The starting design is a 91-residue minibinder whose four helices sit against a VRR-NUC domain-containing protein.

Target sequence: MGSTLMTKEGRVQKYAKDRFEALGGLVRKLSYEGRSGAPDLLVILPGGIVWFVEVKKDENTKPDPHQLREHERMRKRGANVFVVGSFKQVDDLIASYYS

Starting binder sequence: QLSEEQFELIAKIAYYMQKLFILMDKDKEDSPEFKKLAKKYLKAQEKLLLANNPKFAKLVKEHTKAVKDGDADKSMKVFKKIVKKYKKKMQ

Co-folded model of the target and the binder:
């Protein structure tokens, strides 16, 4: 069964990818050299909108202090950085910009 | 739909951000290399926004200025306006 081979984080990531693609988005997984606190997903949405999305296994798993610092530095440079850990948080993120 | 030029800009955005993260992990945010790459990232992002929103160029430039000024609240507000205007154009 497919669901027994996929982690909780993997399910959130797949849901996010599917929802972003349904908007006409392009989704790429990013890999980074070493131990980066960088977000997992690069998301390109219609209108030339670029999002960096960090996926967590649940809503209670927060970015650690290193990730929080890196996210803030990204935002300082004009990046749109988001954290999602559930299907609901993915839907809420989309609704905040596209509802 | 994205043009070949837009795909190149997206590739640049991803590349610059990945390098910026590597430098942040090495505590080199104040280095000349980091500052140069951050400017290239912002320019690529601006070009992608302009290519998709040519009729809202003033708003796109306003977003870039807010980022350069370090005004995160303003940059986010302007960015949401760009998204809203794009949505209305496509309706």
């Amino acid at each position: 069964m497919g669901s027994t081979l996929m982690t909780k984080e993997g399910r959130v990531q797949k849901y996010a990818k599917d929802r972003f693609e349904a908007l006409g988005g392009l989704v790429r997984k990013l890999s980074y050299e070493g131990r980066s606190g960088a977000p997992d997903l690069l998301v390109i949405l219609p209108g030339g909108i670029v999002w960096f999305v960090e996926v967590k296994k649940d809503e209670n798993t927060k970015p650690d202090p290193h990730q929080l610092r890196e996210h803030e530095r990204m935002r300082k440079r004009g990046a749109n950085v988001f954290v999602v850990g559930s299907f609901k948080q993915v839907d809420d993120l989309i609704a905040s910009y596209y509802s | 739909q994205l043009s070949e030029e837009q795909f190149e800009l997206i590739a640049k955005i991803a590349y610059y951000m990945q390098k910026l993260f590597i430098l942040m992990d090495k505590d080199k945010e104040d280095s000349p290399e980091f500052k140069k790459l951050a400017k290239k990232y912002l320019k690529a992002q601006e070009k992608l926004l302009l290519a998709n929103n040519p009729k809202f160029a003033k708003l796109v430039k306003e977003h870039t200025k807010a980022v350069k000024d370090g005004d995160a609240d303003k940059s986010m507000k302007v960015f949401k306006k760009i998204v809203k205007k794009y949505k209305k154009k496509m309706q």

Binder helix 1 lays Phe7, Ile10, Ile13, Met17 and Phe21 along a largely hydrophobic target surface that includes Leu26, Ile44, Val50, Phe52, Met74 and Tyr32. The following loop and helices 2 and 3 meet target Arg77, while helix 4 covers target Ile49, Tyr97 and Tyr98.

Nothing here is measured: every structure and binding effect is a computational prediction. Each round mutates the parent sequence, meaning the best binder so far.

What happens in round 1, with p.Ile10Tyr and p.Met24Gln in helix 1 and p.Lys80Val in helix 4?

Result: Predicted affinity decreases sharply, and the binder cannot be placed with confidence. In the parent, Ile10 rests on target Ile44, Met24 on target Arg73 and Lys80 on target Tyr97. A bulky tyrosine may crowd the first site, although any of the three mutations could be responsible.

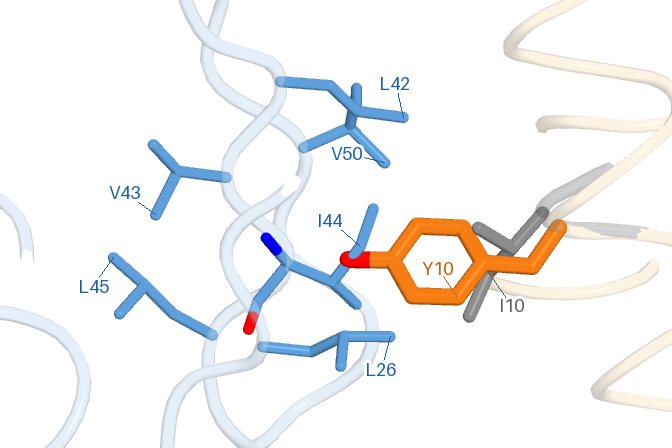
The p.Ile10Tyr mutation is overlaid on the parent pose near target Leu26, Ile44 and Val50, with the old side chain gray, the new one orange and target residues blue. Each close-up shows one of several predicted models, with close polar atoms joined by dashes; the text follows the consensus of the predictions, so the two can differ.

How does round 2 fare with p.Phe21Leu, p.Gln45Asn and p.Tyr86His?

Result: Predicted affinity is about unchanged, and the parent sequence stays. Leu21 keeps target Tyr32 and Met74 but gives up the ring's contacts with target Ala38, Pro39 and Glu70. The shorter Asn45 loses the hydrogen bond to the target Gly78 backbone, while His86 preserves tyrosine's interactions with target Pro46 and Gly47. New contacts elsewhere, such as binder Met90 against target Pro46, may offset the losses.

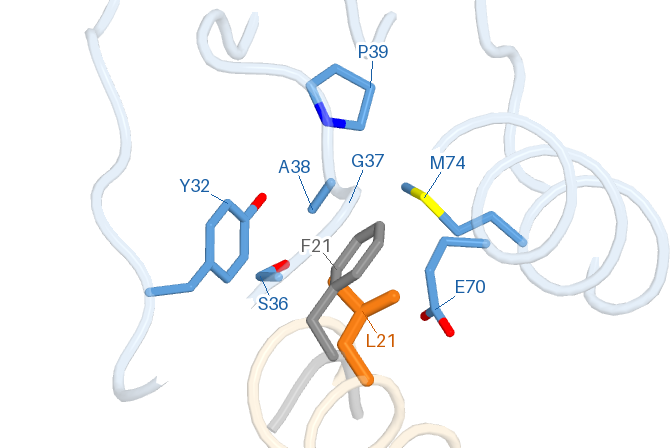
Target Tyr32, Pro39, Glu70 and Met74 surround p.Phe21Leu.

Round 3 combines p.Met17Leu, p.Gln18Met and p.Tyr41Ile; what should we expect?

Result: The variant is far inferior by the score and has no reliable pose. The parent's Met17 and Tyr41 both touch target Phe52, and Gln18 hydrogen-bonds to the target Ser31 backbone. Methionine cannot replace that amide, and branched side chains at 17 and 41 may reach the target's ring less well.

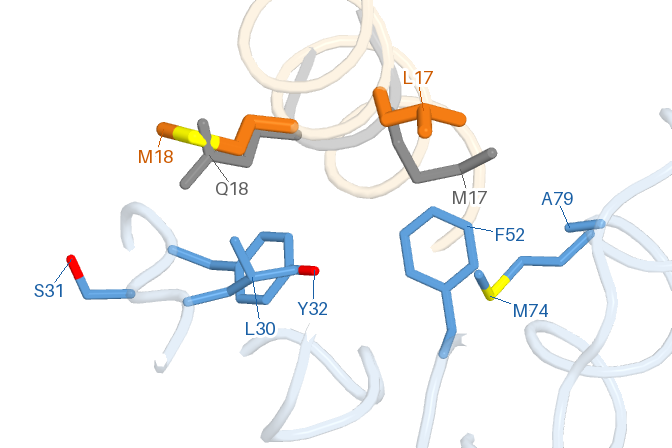
Overlaid on the parent pose, p.Gln18Met and p.Met17Leu appear beside target Ser31, Tyr32, Phe52 and Met74.

What do p.Gln45Arg, p.Val67Thr and p.Phe79Lys do in round 4?

Result: They greatly decrease predicted affinity, leaving the binding mode uncertain. Binder Phe79 normally nestles against target Ile49, Asn80 and Tyr97, where burying a lysine's charge is probably costly. The other mutations add charge and polarity where binder Gln45 and Val67 meet target Gly78.

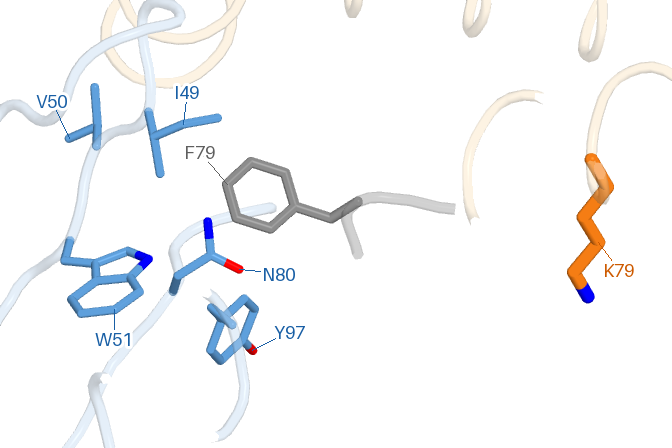
Here p.Phe79Lys is superimposed on the parent pose near target Ile49, Asn80 and Tyr97.

Where does round 5 land with p.Glu29Tyr in the loop and p.Leu48Val and p.Leu49Phe in helix 2?

Result: It is much inferior by the score, with no dependable complex. Tyrosine cannot form Glu29's salt bridges to target Arg73 and Arg77. The two leucines lie by the target loop around Gly48, which may not accommodate their reshaping.

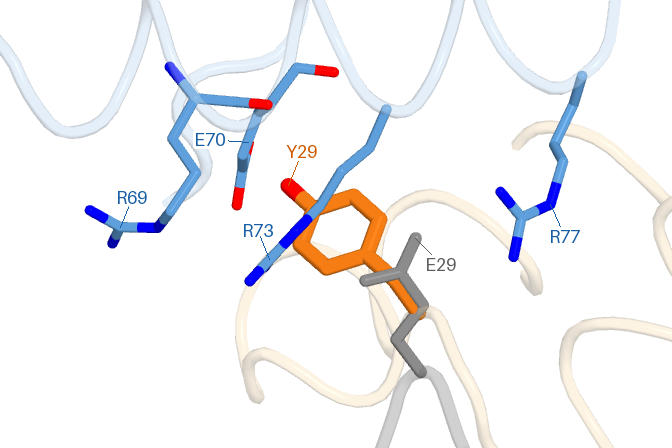
Target Arg73 and Arg77 are drawn with p.Glu29Tyr, overlaid on the parent pose.

And round 6, with p.Gln18Ser, p.Met24Phe and p.His63Gln?

Result: A large decrease in predicted affinity follows, and the pose is unresolved. Serine may be too short for Gln18's bond to target Ser31, and a rigid ring may fit against target Arg73 less easily than flexible Met24. Binder His63 only grazes target Gly78, but its role cannot be excluded.

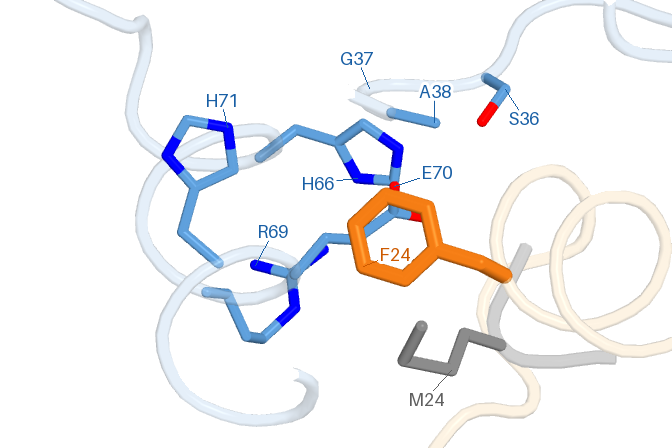
On the parent pose, p.Met24Phe is shown with target His66, Arg69 and Glu70.

What comes of p.Gln45Leu, p.Phe79Leu and p.Tyr86Met in round 7?

Result: Predicted affinity decreases steeply, without a trustworthy pose. The parent's Gln45 and Tyr86 hydrogen-bond to the target backbone at Gly78 and Gly47, respectively, and their replacements lack those polar groups. Leu79 also offers target Ile49 and Tyr97 less surface, so several losses may add up.

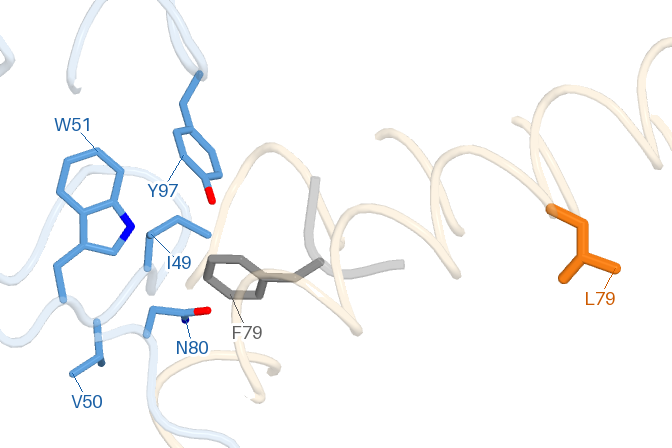
The overlay on the parent pose places p.Phe79Leu near target Ile49, Asn80 and Tyr97.

Round 8 brings p.Glu29Val, p.Leu48Ile and p.Lys87Phe; how does it compare?

Result: It is roughly level by the score and is not carried forward. Val29 still touches target Arg73, Ile48 target Gly48 and Phe87 target Tyr98. Gone are Glu29's salt bridges and Lys87's hydrogen bonds to the target's last residues. These seem dispensable here, so lost salt bridges alone probably do not explain round 5.

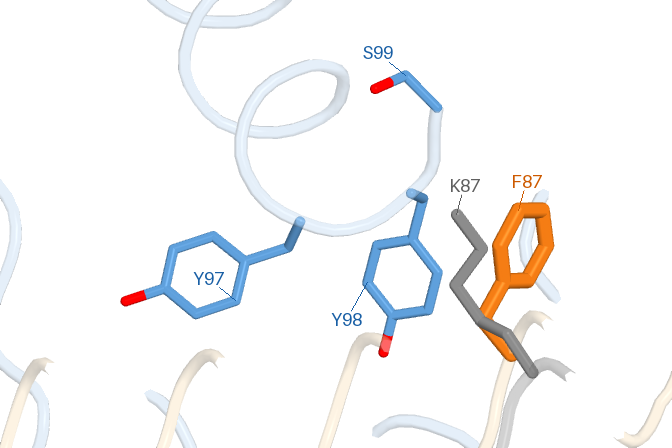
Target Tyr97, Tyr98 and Ser99 are shown beside p.Lys87Phe.

What follows from p.Met17Leu, p.Asn52Thr and p.Lys87Asp in round 9?

Result: Predicted affinity decreases greatly, and no convincing pose emerges. As in round 3, leucine may fit poorly where Met17 meets target Phe52 and Met74. Yet Asn52, against target Gly47 and Gly48, also changes, and the charge beside target Tyr98 is reversed, so the cause remains open.

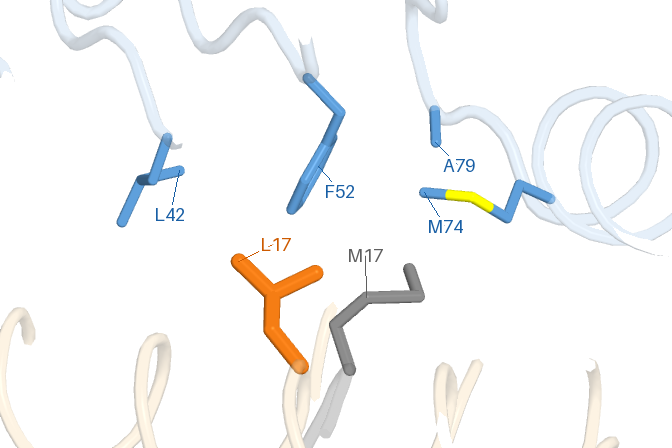
Laid onto the parent pose, p.Met17Leu appears with target Leu42, Phe52 and Met74.

How about p.Phe21Gln, p.Leu42Phe and p.Gln45Asn in round 10?

Result: This combination is far inferior by the score, and its placement is uncertain. Round 2 tolerates Asn45 alongside Leu21, which points toward the other mutations. Polar glutamine may suit target Tyr32 and Met74 poorly, or phenylalanine may be too large where Leu42 just brushes target Arg77.

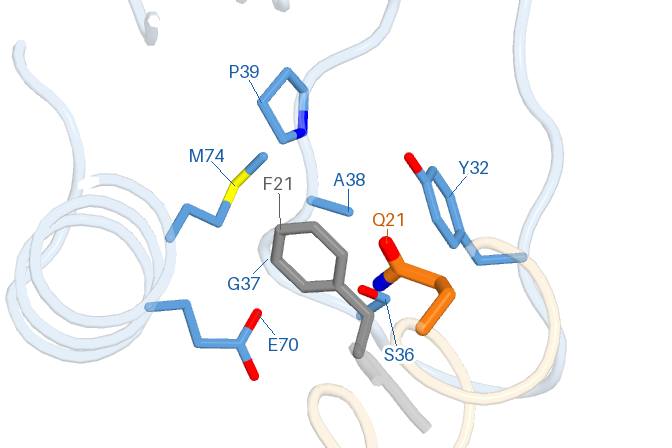
Target Tyr32, Pro39 and Met74 frame p.Phe21Gln, overlaid on the parent pose.

Round 11 puts p.Gln45Glu, p.Leu48Ile and p.Leu49Asn into helix 2; what is the effect?

Result: Predicted affinity decreases markedly, with no credible pose. Since round 8 tolerates Ile48, suspicion falls on the others. Glutamate cannot donate a hydrogen bond to the target Gly78 backbone as glutamine can. Binder Leu49 only skims target residues 47 to 49, so its contacts explain little.

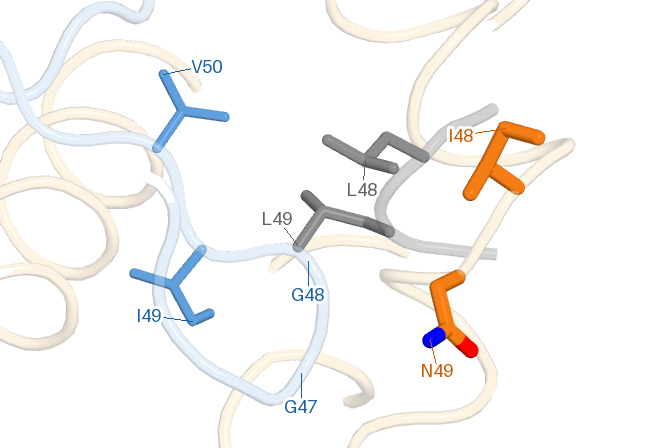
Both p.Leu49Asn and p.Leu48Ile are overlaid on the parent pose beside target Gly47, Gly48 and Ile49.

What happens with p.Met17His, p.Val83Ala and p.Lys84Arg in round 12?

Result: Predicted affinity increases, and this variant becomes the parent sequence. His17 keeps methionine's contacts with target Phe52 and Met74, adds target Pro39 and Tyr32, and hydrogen-bonds to that tyrosine. A flat ring with polar nitrogens plausibly suits a hydrophobic site edged by a hydrogen-bonding partner.

Whereas Lys84 has no lasting contact, Arg84 lies against target Tyr97 and bonds to the target backbone at Ser96 and Tyr97. Ala83 retains valine's neighbours, though binder Lys87 loses its bond to target Ser99. The gain cannot be assigned to one mutation.

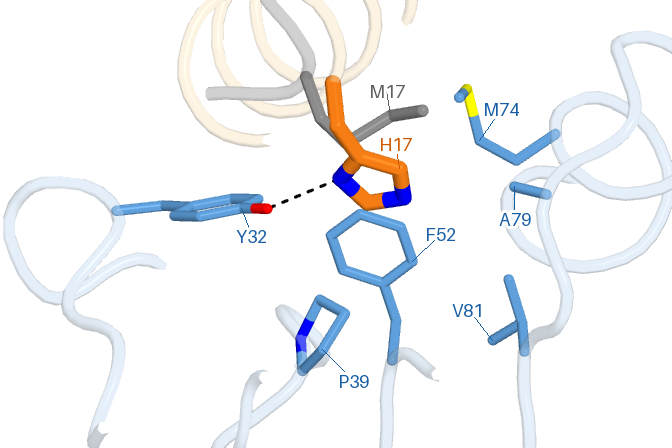
The view shows p.Met17His among target Tyr32, Pro39, Phe52 and Met74.

How does this parent respond to p.Phe34Trp, p.Lys80His and p.Tyr86Leu in round 13?

Result: Its predicted affinity decreases sharply, and the pose becomes doubtful. Phe34 leans on target Arg77, Lys80 on target Tyr97, and Tyr86 on target Pro46 and Gly47. Bulkier rings may crowd the first two sites, while leucine may cover the third less fully.

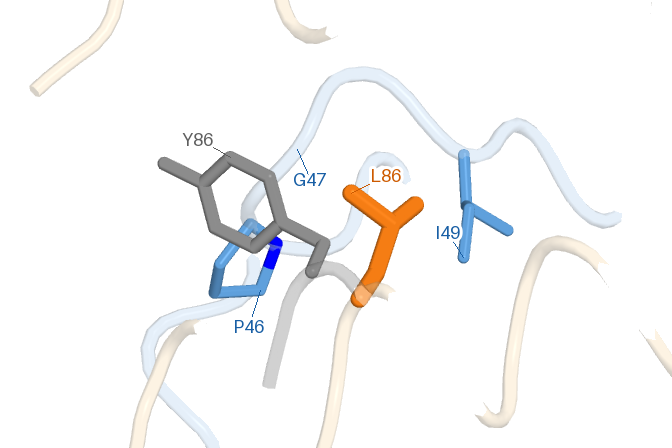
Target Pro46, Gly47 and Ile49 accompany p.Tyr86Leu.

What does round 14 yield with p.Gln45Met, p.Ala83Ser and p.Arg84Asn?

Result: By the score it is far inferior, and it lacks a reliable pose. Asparagine is probably too short to reproduce Arg84's bonds to target Ser96 and Tyr97. Serine brings a hydroxyl to where Ala83 meets target Ile49, Tyr97 and Tyr98. Gln45 has no consistent target contact in this parent.

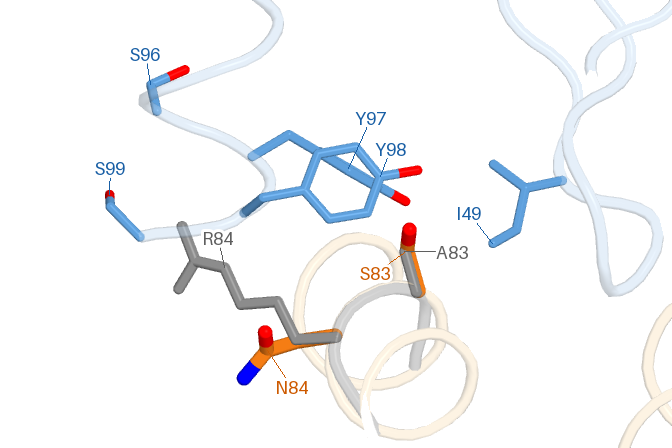
Here p.Ala83Ser and p.Arg84Asn appear with target Ile49, Ser96, Tyr97 and Tyr98.

And p.Leu20Asn, p.Glu29Asp and p.Phe79Arg in round 15?

Result: There is a large decrease in predicted affinity, with no settled binding mode. Hydrophobic contacts turn polar at Leu20, against target Met74, and charged at Phe79, against target Ile49, echoing round 4. Aspartate keeps Glu29's charge but may fall short of target Arg73.

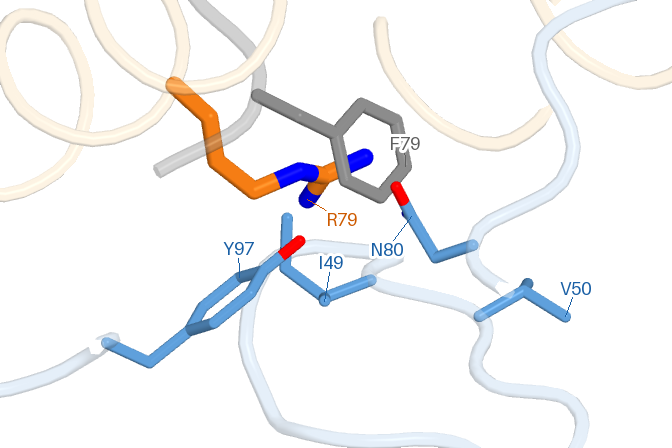
Superimposed on the parent pose, p.Phe79Arg sits near target Ile49, Asn80 and Tyr97.

Round 16 tries p.Gln18Asp, p.Leu49Trp and p.Phe79Met; which way does it go?

Result: Predicted affinity decreases greatly, and the complex cannot be modelled confidently. Aspartate puts a charge where Gln18 touches target Tyr32, and tryptophan may be too bulky beside the target Gly48 loop. Methionine replaces the ring against target Ile49, but this round cannot separate the effects.

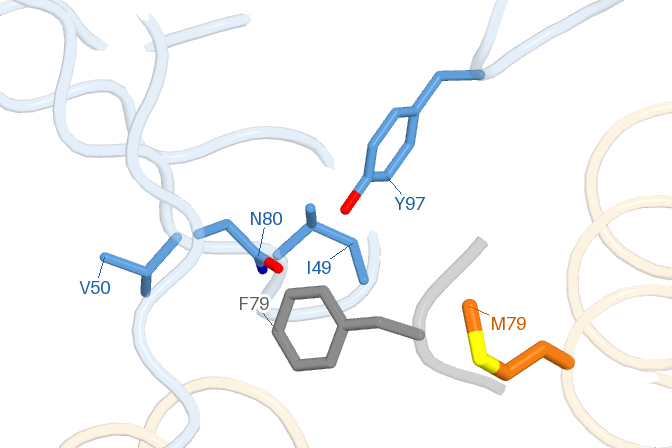
Target Ile49, Asn80 and Tyr97 are drawn around p.Phe79Met, overlaid on the parent pose.

What do p.Ala14Val, p.Phe21Leu and p.Phe79Met give in round 17?

Result: The variant is superior by the score, and all three mutations are kept. Ala14 scarcely reaches target Leu42, whereas Val14 rests on both that residue and target Tyr32, plausibly filling a gap. Leu21 keeps target Tyr32 and Glu70 and trades target Ala38 for Arg35 and Met74. Met79 holds target Ile49 and Asn80 but releases Tyr97, and binder Gln18 gains a bond to the target Glu33 backbone. No single mutation is isolated, but Met79 now seems unlikely to explain round 16 alone.

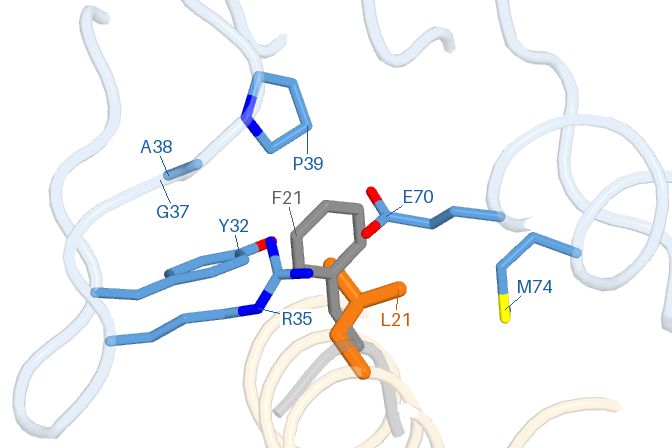
The p.Phe21Leu mutation is shown with target Tyr32, Arg35, Glu70 and Met74.

The round 17 design is the best overall, far superior to the start by the score. It carries p.Ala14Val, p.Met17His, p.Phe21Leu, p.Phe79Met, p.Val83Ala and p.Lys84Arg.

Final binder sequence: QLSEEQFELIAKIVYYHQKLLILMDKDKEDSPEFKKLAKKYLKAQEKLLLANNPKFAKLVKEHTKAVKDGDADKSMKVMKKIARKYKKKMQ

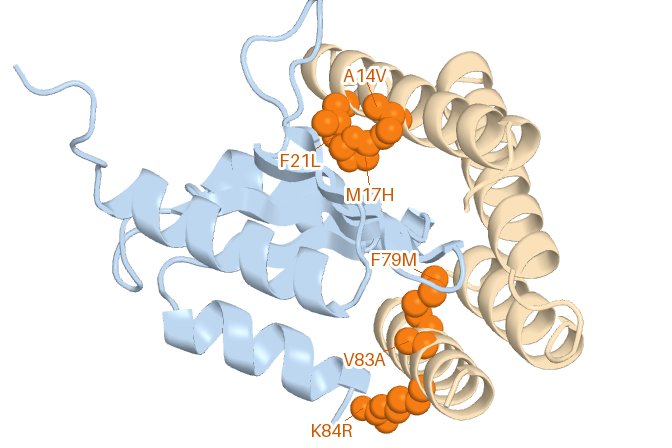
The whole final complex shows the target in pale blue, the binder in pale orange and side chains that differ from the start as orange spheres.

What, then, does this target want from a binder? The predictions favor a hydrophobic face on helix 1, with Phe7, Ile10, Ile13, Val14, Leu20 and leucine or phenylalanine at 21. Within it, His17 combines packing with a hydrogen bond to target Tyr32, and Gln18 reaches the nearby target backbone. On helix 4 they favor methionine or phenylalanine at 79, a small nonpolar residue at 83, Arg84 reaching target Ser96 and Tyr97, and a ring at 86 over target Pro46 and Gly47. The salt bridges of binder Glu29 appear optional.

The predictions disfavor combinations that put positive charge at binder position 79, polar side chains at 20, 21 or 83, leucine at 17, or large rings at 10 or 49, and those that replace Gln18. Because the mutations always come in threes, each of these preferences remains an inference.